The surface this binder covers is mostly helical, rich in alanine and valine, and edged with charged residues and a little strand. It belongs to a Dabb family protein from Planctomycetota.

The target sequence: MKPRRSVFLIAVSASALAGCVSTGSPRPVAAISHVVFVSLADPARADALLSDADASLASIPGVAAYAAGPHIDTGRPTVLQDYDIGMVIGFDSEADYAAYVAHPDHVAFVARWKPHLTALRVYDIHDPE

The starting design, a 93-residue minibinder: GDEDDFDLMIAMESLELMKRVMSPDERREFMRLGREYLRAVKSGKASEEELDRMEEKLVKLAVEALQNKGKNVDPAVIGEYLAAFRKKVLKSQ

Backbone model:
Amino acid sequence: MKPRRSVFLIAVSASALAGCVSTGSPRPVAAISHVVFVSLADPARADALLSDADASLASIPGVAAYAAGPHIDTGRPTVLQDYDIGMVIGFDSEADYAAYVAHPDHVAFVARWKPHLTALRVYDIHDPE
Amino acid sequence: GDEDDFDLMIAMESLELMKRVMSPDERREFMRLGREYLRAVKSGKASEEELDRMEEKLVKLAVEALQNKGKNVDPAVIGEYLAAFRKKVLKSQ
């Protein structure tokens, strides 16, 4: 009987599944959500900006959550439509956020896109855990 | 002008966030050195070398403050933020 290897794999799978089951409520995004809305002089650049952000910003150490995408028209009149791209970047602490703004990849991204912006709206949300 | 204003806005916001992360003692010292630096830049009398030395002290303090929170930051980036401020002030003279 060699149940150790098979039982170990099953137990590992059950432990991983039990962890997933324990998240019946939505998980918090992050302690700090840095929310950015970008308006471009040429909206055709939106896909390029998103690809660049995914490659340059999402992997910066301390980024705990990341979502970015174009505006979506859901037909609801309360939804603002005066932006091309929305981004949500989550941090677990102000120290992580401070390190993010001081990261060379962040600085380079801002420098690349600065000449293409017509507006930048930034909101920070505190959801302490 | 307009690009310099954007650079200054980003620099000021980023430096403000770093000050928020500092301990009270670190923030006090950073603000003390910052006031000395601001006076030196605005005076028009400080040499470039003197301003560079003041910037180096500010950069070192900010890097150490974030390191005390377990975060590694690039000193050159903090230097760029201070340089944006210095550039804007000197161009206004």
């Amino acid at each position: 009987m060699k149940p150790r290897r098979s039982v170990f794999l099953i137990a590992v799978s059950a432990s991983a599944l039990a962890g997933c089951v324990s998240t019946g409520s939505p998980r918090p995004v992050a302690a700090i959500s840095h929310v950015v809305f970008v308006s471009l002089a040429d909206p055709a650049r939106a896909d390029a900006l998103l690809s660049d952000a995914d490659a340059s910003l999402a992997s910066i150490p301390g980024v705990a959550a990341y979502a970015a995408g174009p505006h979506i028209d859901t037909g609801r009149p309360t939804v603002l439509q005066d932006y091309d791209i929305g981004m949500v970047i989550g941090f677990d602490s102000e120290a992580d956020y401070a390190a993010y703004v001081a990261h060379p990849d962040h600085v380079a991204f801002v420098a690349r896109w600065k000449p293409h912006l017509t507006a930048l709206r930034v909101y920070d949300i505190h959801d302490p855990e | 002008g307009d690009e310099d204003d954007f650079d200054l806005m980003i620099a000021m916001e980023s430096l403000e966030l770093m000050k928020r992360v500092m301990s009270p003692d670190e923030r006090r010292e950073f603000m003390r050195l910052g006031r000395e630096y601001l006076r030196a830049v605005k005076s028009g009398k400080a040499s470039e070398e003197e301003l560079d030395r003041m910037e180096e002290k500010l950069v070192k303090l900010a890097v150490e403050a974030l390191q005390n929170k377990g975060k590694n930051v690039d000193p050159a980036v903090i230097g760029e933020y201070l340089a944006a401020f210095r550039k804007k002030v000197l161009k206004s003279q």

The structures and all effects on binding described here are computational predictions, not experimental measurements.

The binder lays helix 1 along the site, with F6 near the target's V110, K114 and L120, and L17 against the target's Y97, A98 and V101. The end of binder helix 3, the following loop and helix 4 cover the neighboring patch, from target A95 to V107. Each mutant is built on the current lead and compared with it, beginning with the starting design.

What happens with F6W, in helix 1? The mutation is expected to hurt. The phenylalanine rests against the target's V110, K114 and L120, a good match for a flat, nonpolar ring. With tryptophan, the binder cannot be placed reliably, so there are no new contacts to read. The larger ring may simply not fit.

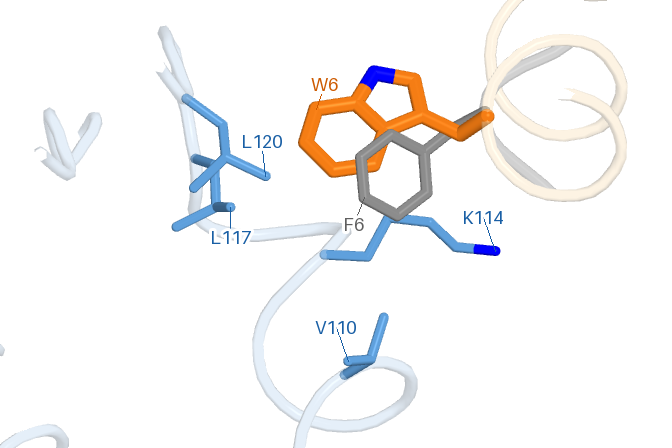
F6W beside target V110, K114, L117 and L120, with the old side chain in gray, the new one in orange and the target's residues in blue. In every panel, a dashed line is a polar contact in that particular model; a bond that most other predictions lack is treated as absent in the text.

How does K71A fare, in the loop after helix 3? It comes out far behind in the prediction. The lysine lies along the target's A95, D96 and A99 and forms a salt bridge with D96. Alanine has neither the reach nor the charge to do this, which plausibly explains why the modelled complex becomes uncertain.

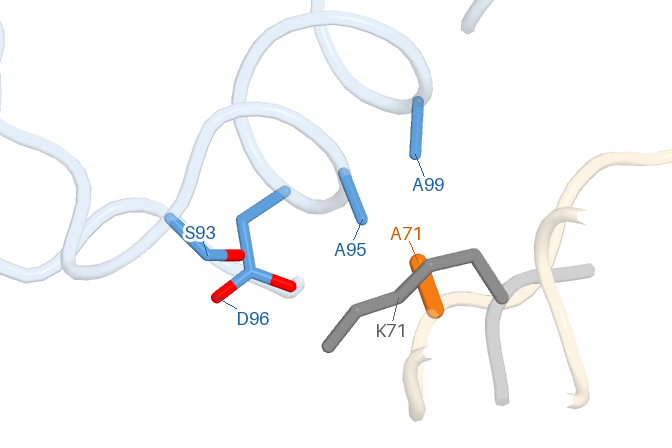
K71A with target S93, A95, D96 and A99.

What about R20H in helix 1 together with E80W in helix 4? The pair underperforms in silico. R20 makes a salt bridge with the target's E94, which a shorter, mostly neutral histidine would struggle to keep, while E80 only grazes the target's V107. The mutant has no dependable placement, and either mutation could be responsible.

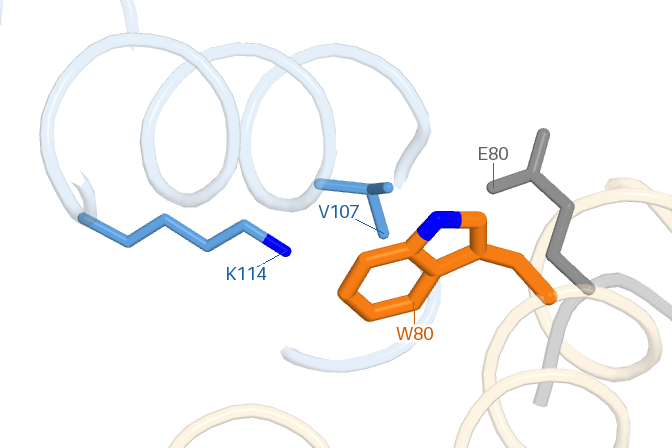
E80W with target V107 and K114.

What does K71L do? It is computed to be strongly unfavorable, and the binding geometry is left unresolved. Leucine offers more nonpolar surface than alanine for the target's A95 and A99, but it cannot pair with D96. With both single substitutions faring so poorly, the lysine's charge and length look like what matters.

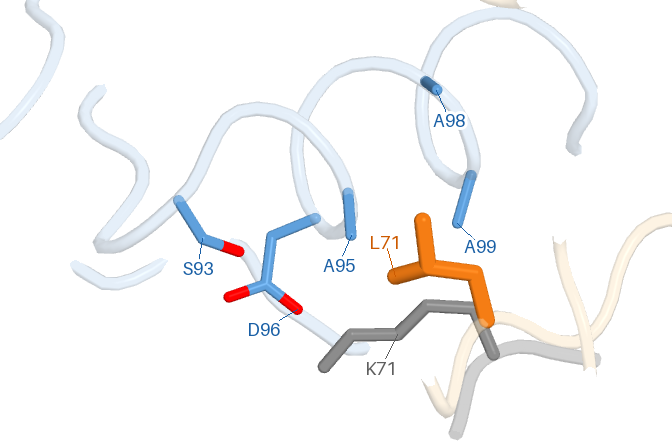
K71L laid onto the earlier design's pose, with target S93, A95, D96, A98 and A99.

And K71Y with V73K, both in that loop? The modelled interface deteriorates sharply, with no trustworthy arrangement of the two chains. Tyrosine again removes the charge facing the target's D96, and lysine replaces a valine that sits on the target's A99 and A102. Losing K71 could be enough on its own, so this says little about position 73.

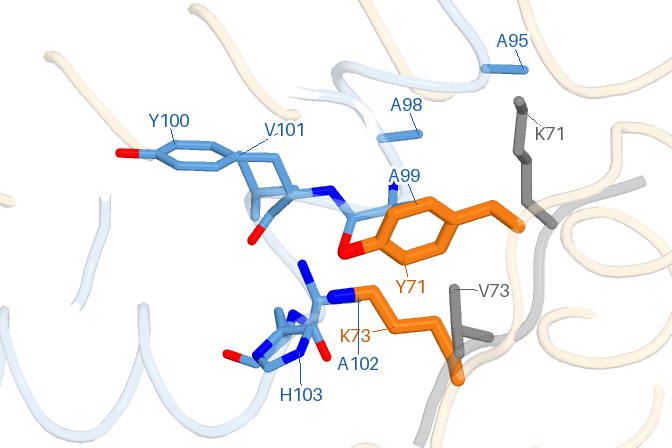
K71Y and V73K laid onto the earlier design's pose, with the target stretch from A98 to H103 and nearby A95.

Where does M18I, in helix 1, land? It comes out ahead in the prediction. The methionine leans on the target's A102, whereas isoleucine only brushes A98 and A102, and the binder's V21 gains a contact with A98. A more compact side chain may let the helix settle closer, though the contacts alone do not make the gain obvious. This mutant becomes the current lead.

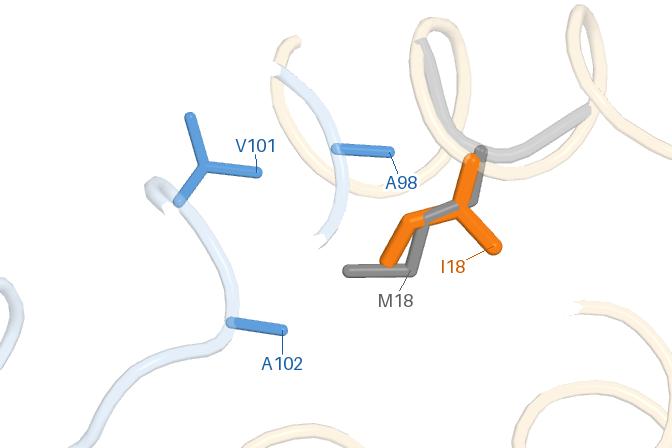
M18I with target A98, V101 and A102.

What comes of L17W in helix 1 plus D74Y in the loop? Together they are expected to hurt a great deal. L17 fits against the target's Y97, A98 and V101, while D74 makes only glancing contact with A102 and P104. With large aromatics at both positions, the model cannot settle on a binding mode. Crowding is a reasonable guess, but it cannot be assigned to either one yet.

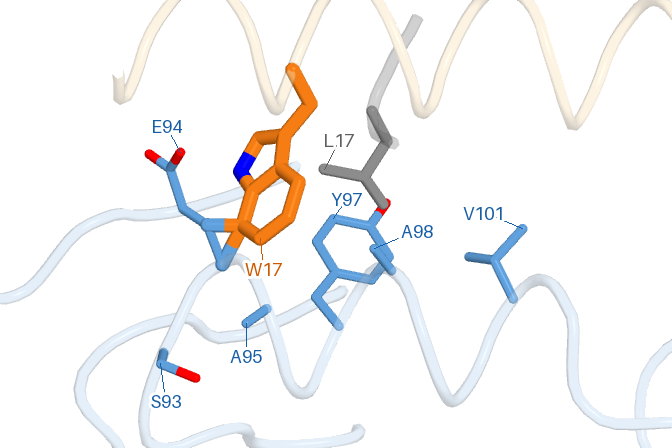
L17W with target S93, E94, A95, Y97, A98 and V101.

How do D7Y in helix 1 and L66M in helix 3 perform? They underperform badly in silico. The aspartate's salt bridge with the target's K114 disappears, and tyrosine finds no lasting partner. Methionine reaches the target's A95, A98 and A99, where leucine only skims A98 in the current lead. But the binder's S14 loses V101 and its V21 loses A98, so a local gain in contact comes with a looser fit along helix 1.

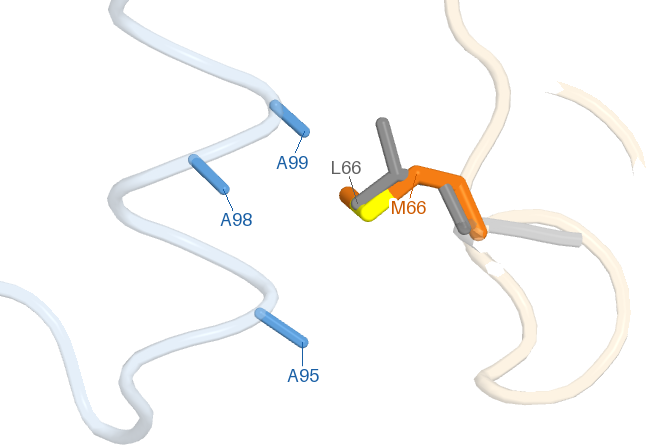
L66M with target A95, A98 and A99.

What is the effect of L17F combined with V77K, in helix 4? The combination is computed to be highly unfavorable and yields no credible complex. Phenylalanine brings a rigid ring to the leucine's spot on the target's Y97, A98 and V101. Lysine puts a charge where valine meets the nonpolar A102, P104 and V107. Either could disrupt the fit.

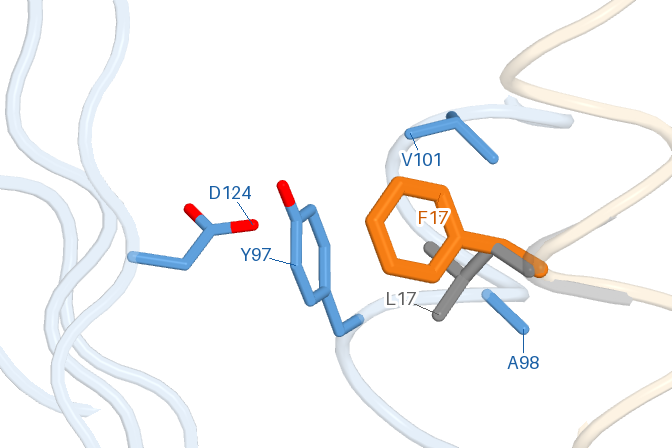
L17F laid onto the earlier design's pose, with target Y97, A98, V101 and D124.

How about L17V with D74S? The modelled interface improves. Valine keeps the leucine's partners on the target, Y97, A98 and V101, and serine stays in light contact with A102 and P104, as the aspartate was. The binder's I18 now rests on V101. Smaller side chains may allow a closer approach, although the two mutations cannot be credited separately. Both join M18I in the current lead.

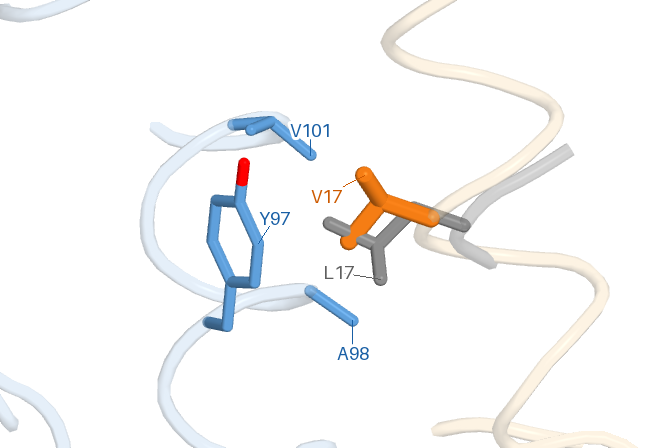
L17V with target Y97, A98 and V101.

What follows from E13R in helix 1 and V41L in helix 2? This mutant outperforms the current lead in silico. The glutamate has no stable contact with the target, but arginine reaches the strand, lying against V122 and forming a salt bridge with D124. Position 41 stays out of the interface with either side chain. The arginine is therefore the likelier source of the gain, though it is not tested alone. Both mutations are carried forward.

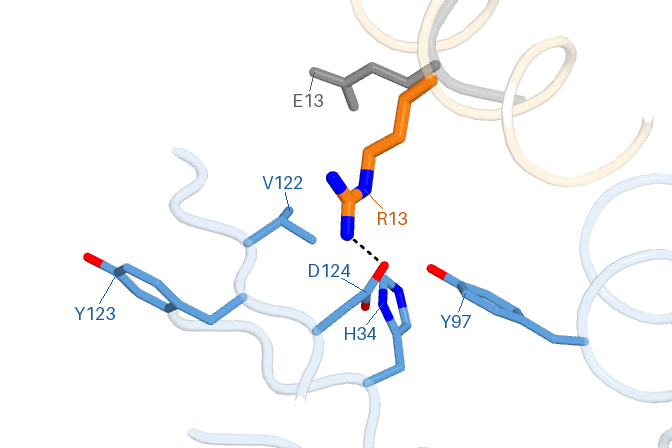
E13R with target H34, Y97, V122, Y123 and D124.

Does V17Y, paired with K69Y in helix 3, change the picture? The pair falls well behind in the prediction, and the binder's position becomes unclear. K69 has only a slight contact with the target's A95 at this point, while V17 sits against Y97, A98 and V101. Suspicion falls more on position 17, where a ring again accompanies a poor result.

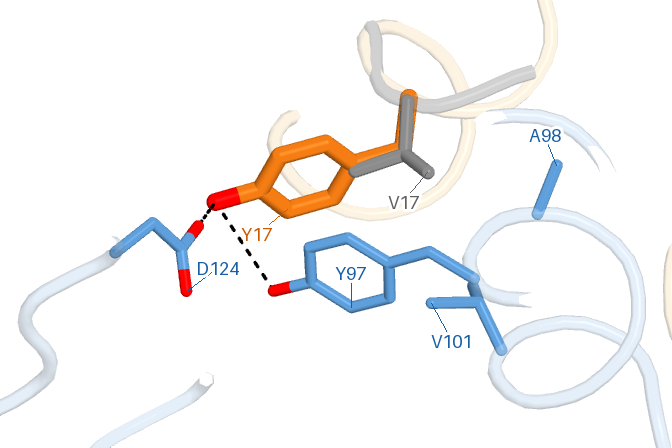
V17Y with target Y97, A98, V101 and D124.

What do R20K and Y81S, the latter in helix 4, do together? They are expected to hurt severely, and no convincing complex emerges. In the current lead, Y81 lies against the target's V101 and V107 and hydrogen bonds to H106 and the backbone of V101. Serine is too short to cover all that. Lysine keeps the charge that R20 presents to the target's E94, making it the milder change, but its own effect is unknown.

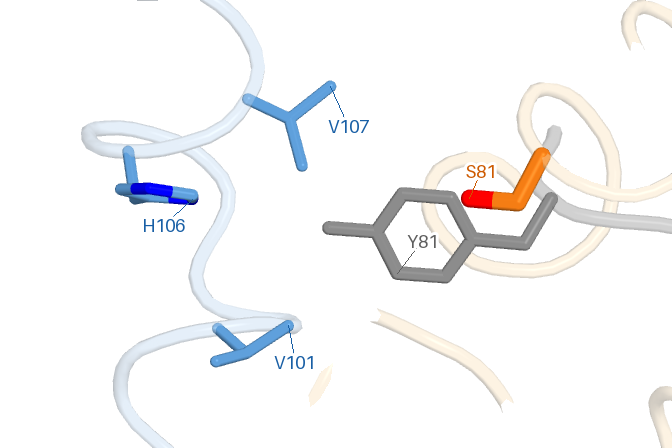
Y81S with target V101, H106 and V107.

How does I18D with K69L turn out? The modelled interface deteriorates greatly, to the point that the docking is unreliable. Aspartate puts a negative charge where isoleucine meets the target's V101, and shielding a charge from water without a partner is costly. That seems the likelier problem, though leucine also replaces the lysine at the edge of the target's A95.

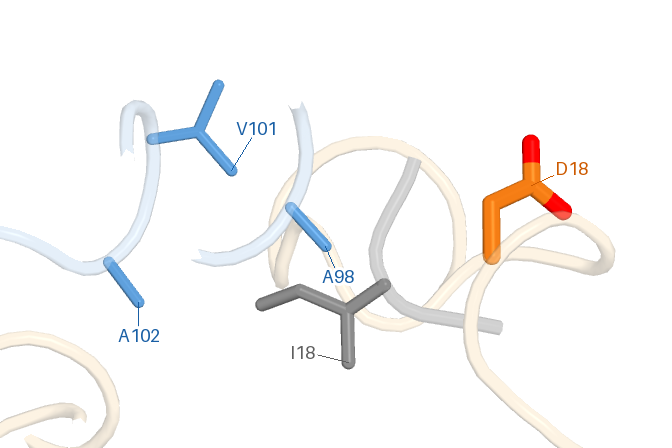
I18D laid onto the earlier design's pose, with target A98, V101 and A102.

What about M9N in helix 1 alongside K69I? The mutant is computed to be unfavorable. Asparagine gives up the methionine's faint contact with the target's L120, while isoleucine sits more firmly on A95 than lysine does. Elsewhere, the binder's D7 draws against K114 and its V21 loses A95. These small trades do not clearly explain the outcome.

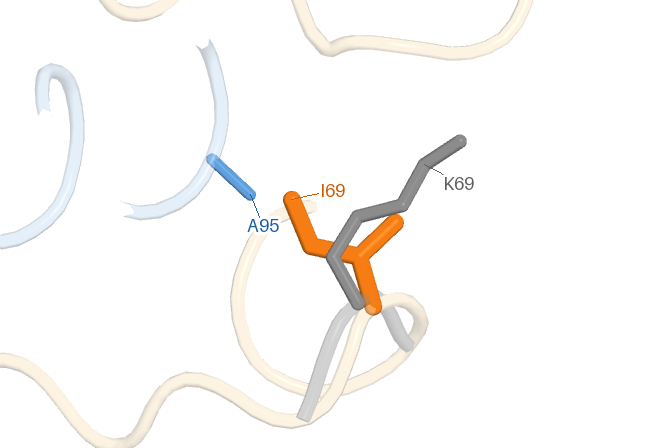
K69I with target A95.

Where do R13K and Y81N leave the design? It underperforms by a wide margin in silico, with no well-defined placement. Lysine keeps the charge facing the target's D124 but lacks arginine's broad, flat tip. Asparagine can hydrogen bond, yet cannot span the target's V101, H106 and V107 as tyrosine does. Both mutants that remove Y81 do very poorly, which suggests it matters, although each also changes an arginine.

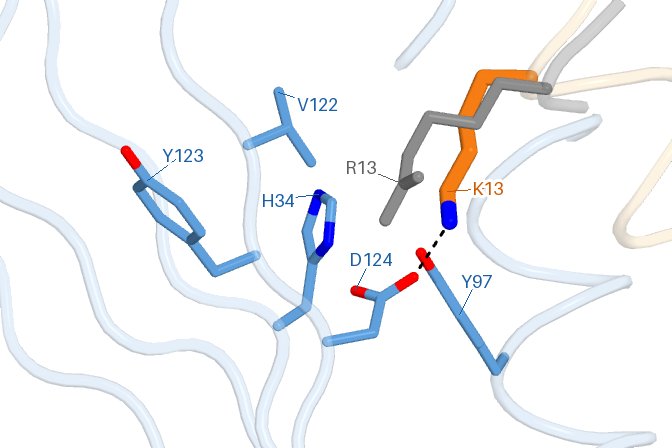
R13K with target H34, Y97, V122, Y123 and D124.

What does V17W do by itself? It comes out a long way behind in the prediction. Valine's fit against the target's Y97, A98 and V101 gives way to a complex too uncertain to interpret. This time no second mutation shares the blame. The likely cause is too little room, which would also fit the earlier results with rings at this position.

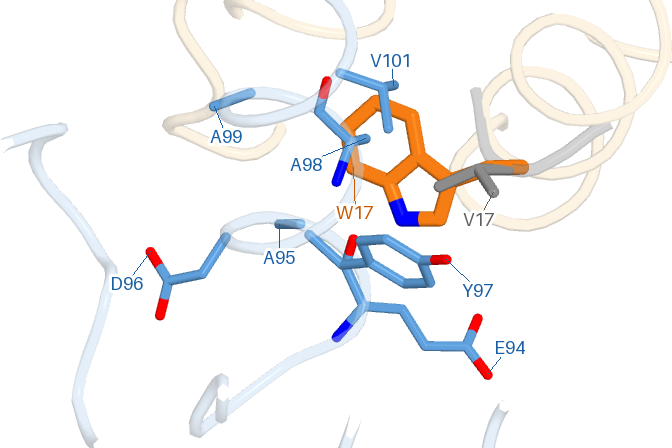
V17W laid onto the earlier design's pose, with target residues E94 to A99 and V101.

And V17H together with V73R? The two are expected to hurt substantially, and the model finds no reliable way to seat the binder. Histidine brings a polar ring to the target's Y97, A98 and V101, while arginine replaces the valine on A99 and A102 with a long, charged chain. Both look mismatched to these largely nonpolar spots, and their effects cannot be separated.

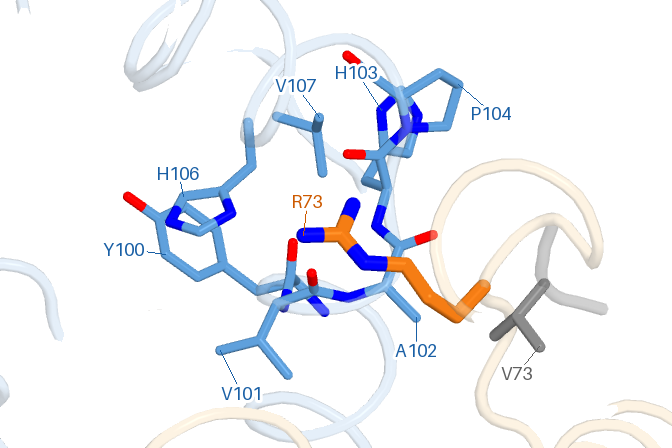
V73R laid onto the earlier design's pose, with target residues Y100 to P104, H106 and V107.

The best design overall carries E13R, L17V, M18I, V41L and D74S. It comes out far ahead of the starting design in the prediction, and its interface is modelled with confidence.

Its sequence: GDEDDFDLMIAMRSLEVIKRVMSPDERREFMRLGREYLRALKSGKASEEELDRMEEKLVKLAVEALQNKGKNVSPAVIGEYLAAFRKKVLKSQ

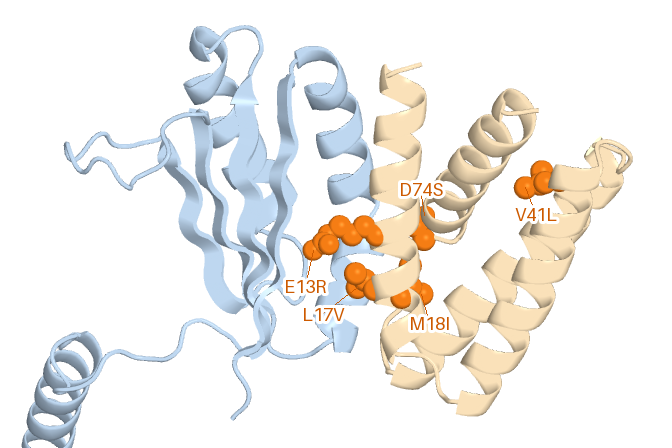
The whole final complex, with the target in pale blue, the binder in pale orange and the side chains that differ from the start as orange spheres.

So what does this target want? At the center, the predictions favor compact, nonpolar side chains. Binder V17, I18 and V21, with the small S14 beside them, cover the target's helix around Y97, A98 and V101, and binder V73 and V77 continue over A99, A102, P104 and V107. Aromatics have their places: F6 against the target's V110, K114, L117 and L120, and Y81, which combines packing on V101 and V107 with hydrogen bonds to H106 and the V101 backbone.

Around the rim, the predictions favor complementary charges: binder K71 for target D96, R13 for D124, R20 for E94 and D7 for K114. The case for K71 is the firmest, because it is the only one of these changed on its own.

The clearest things to avoid are replacing K71 with an uncharged residue and putting tryptophan at binder position 6 or 17. On the less direct evidence of paired mutations, the predictions also disfavor other rings at 17, charges at 18, 73 or 77, and a small polar residue in place of Y81.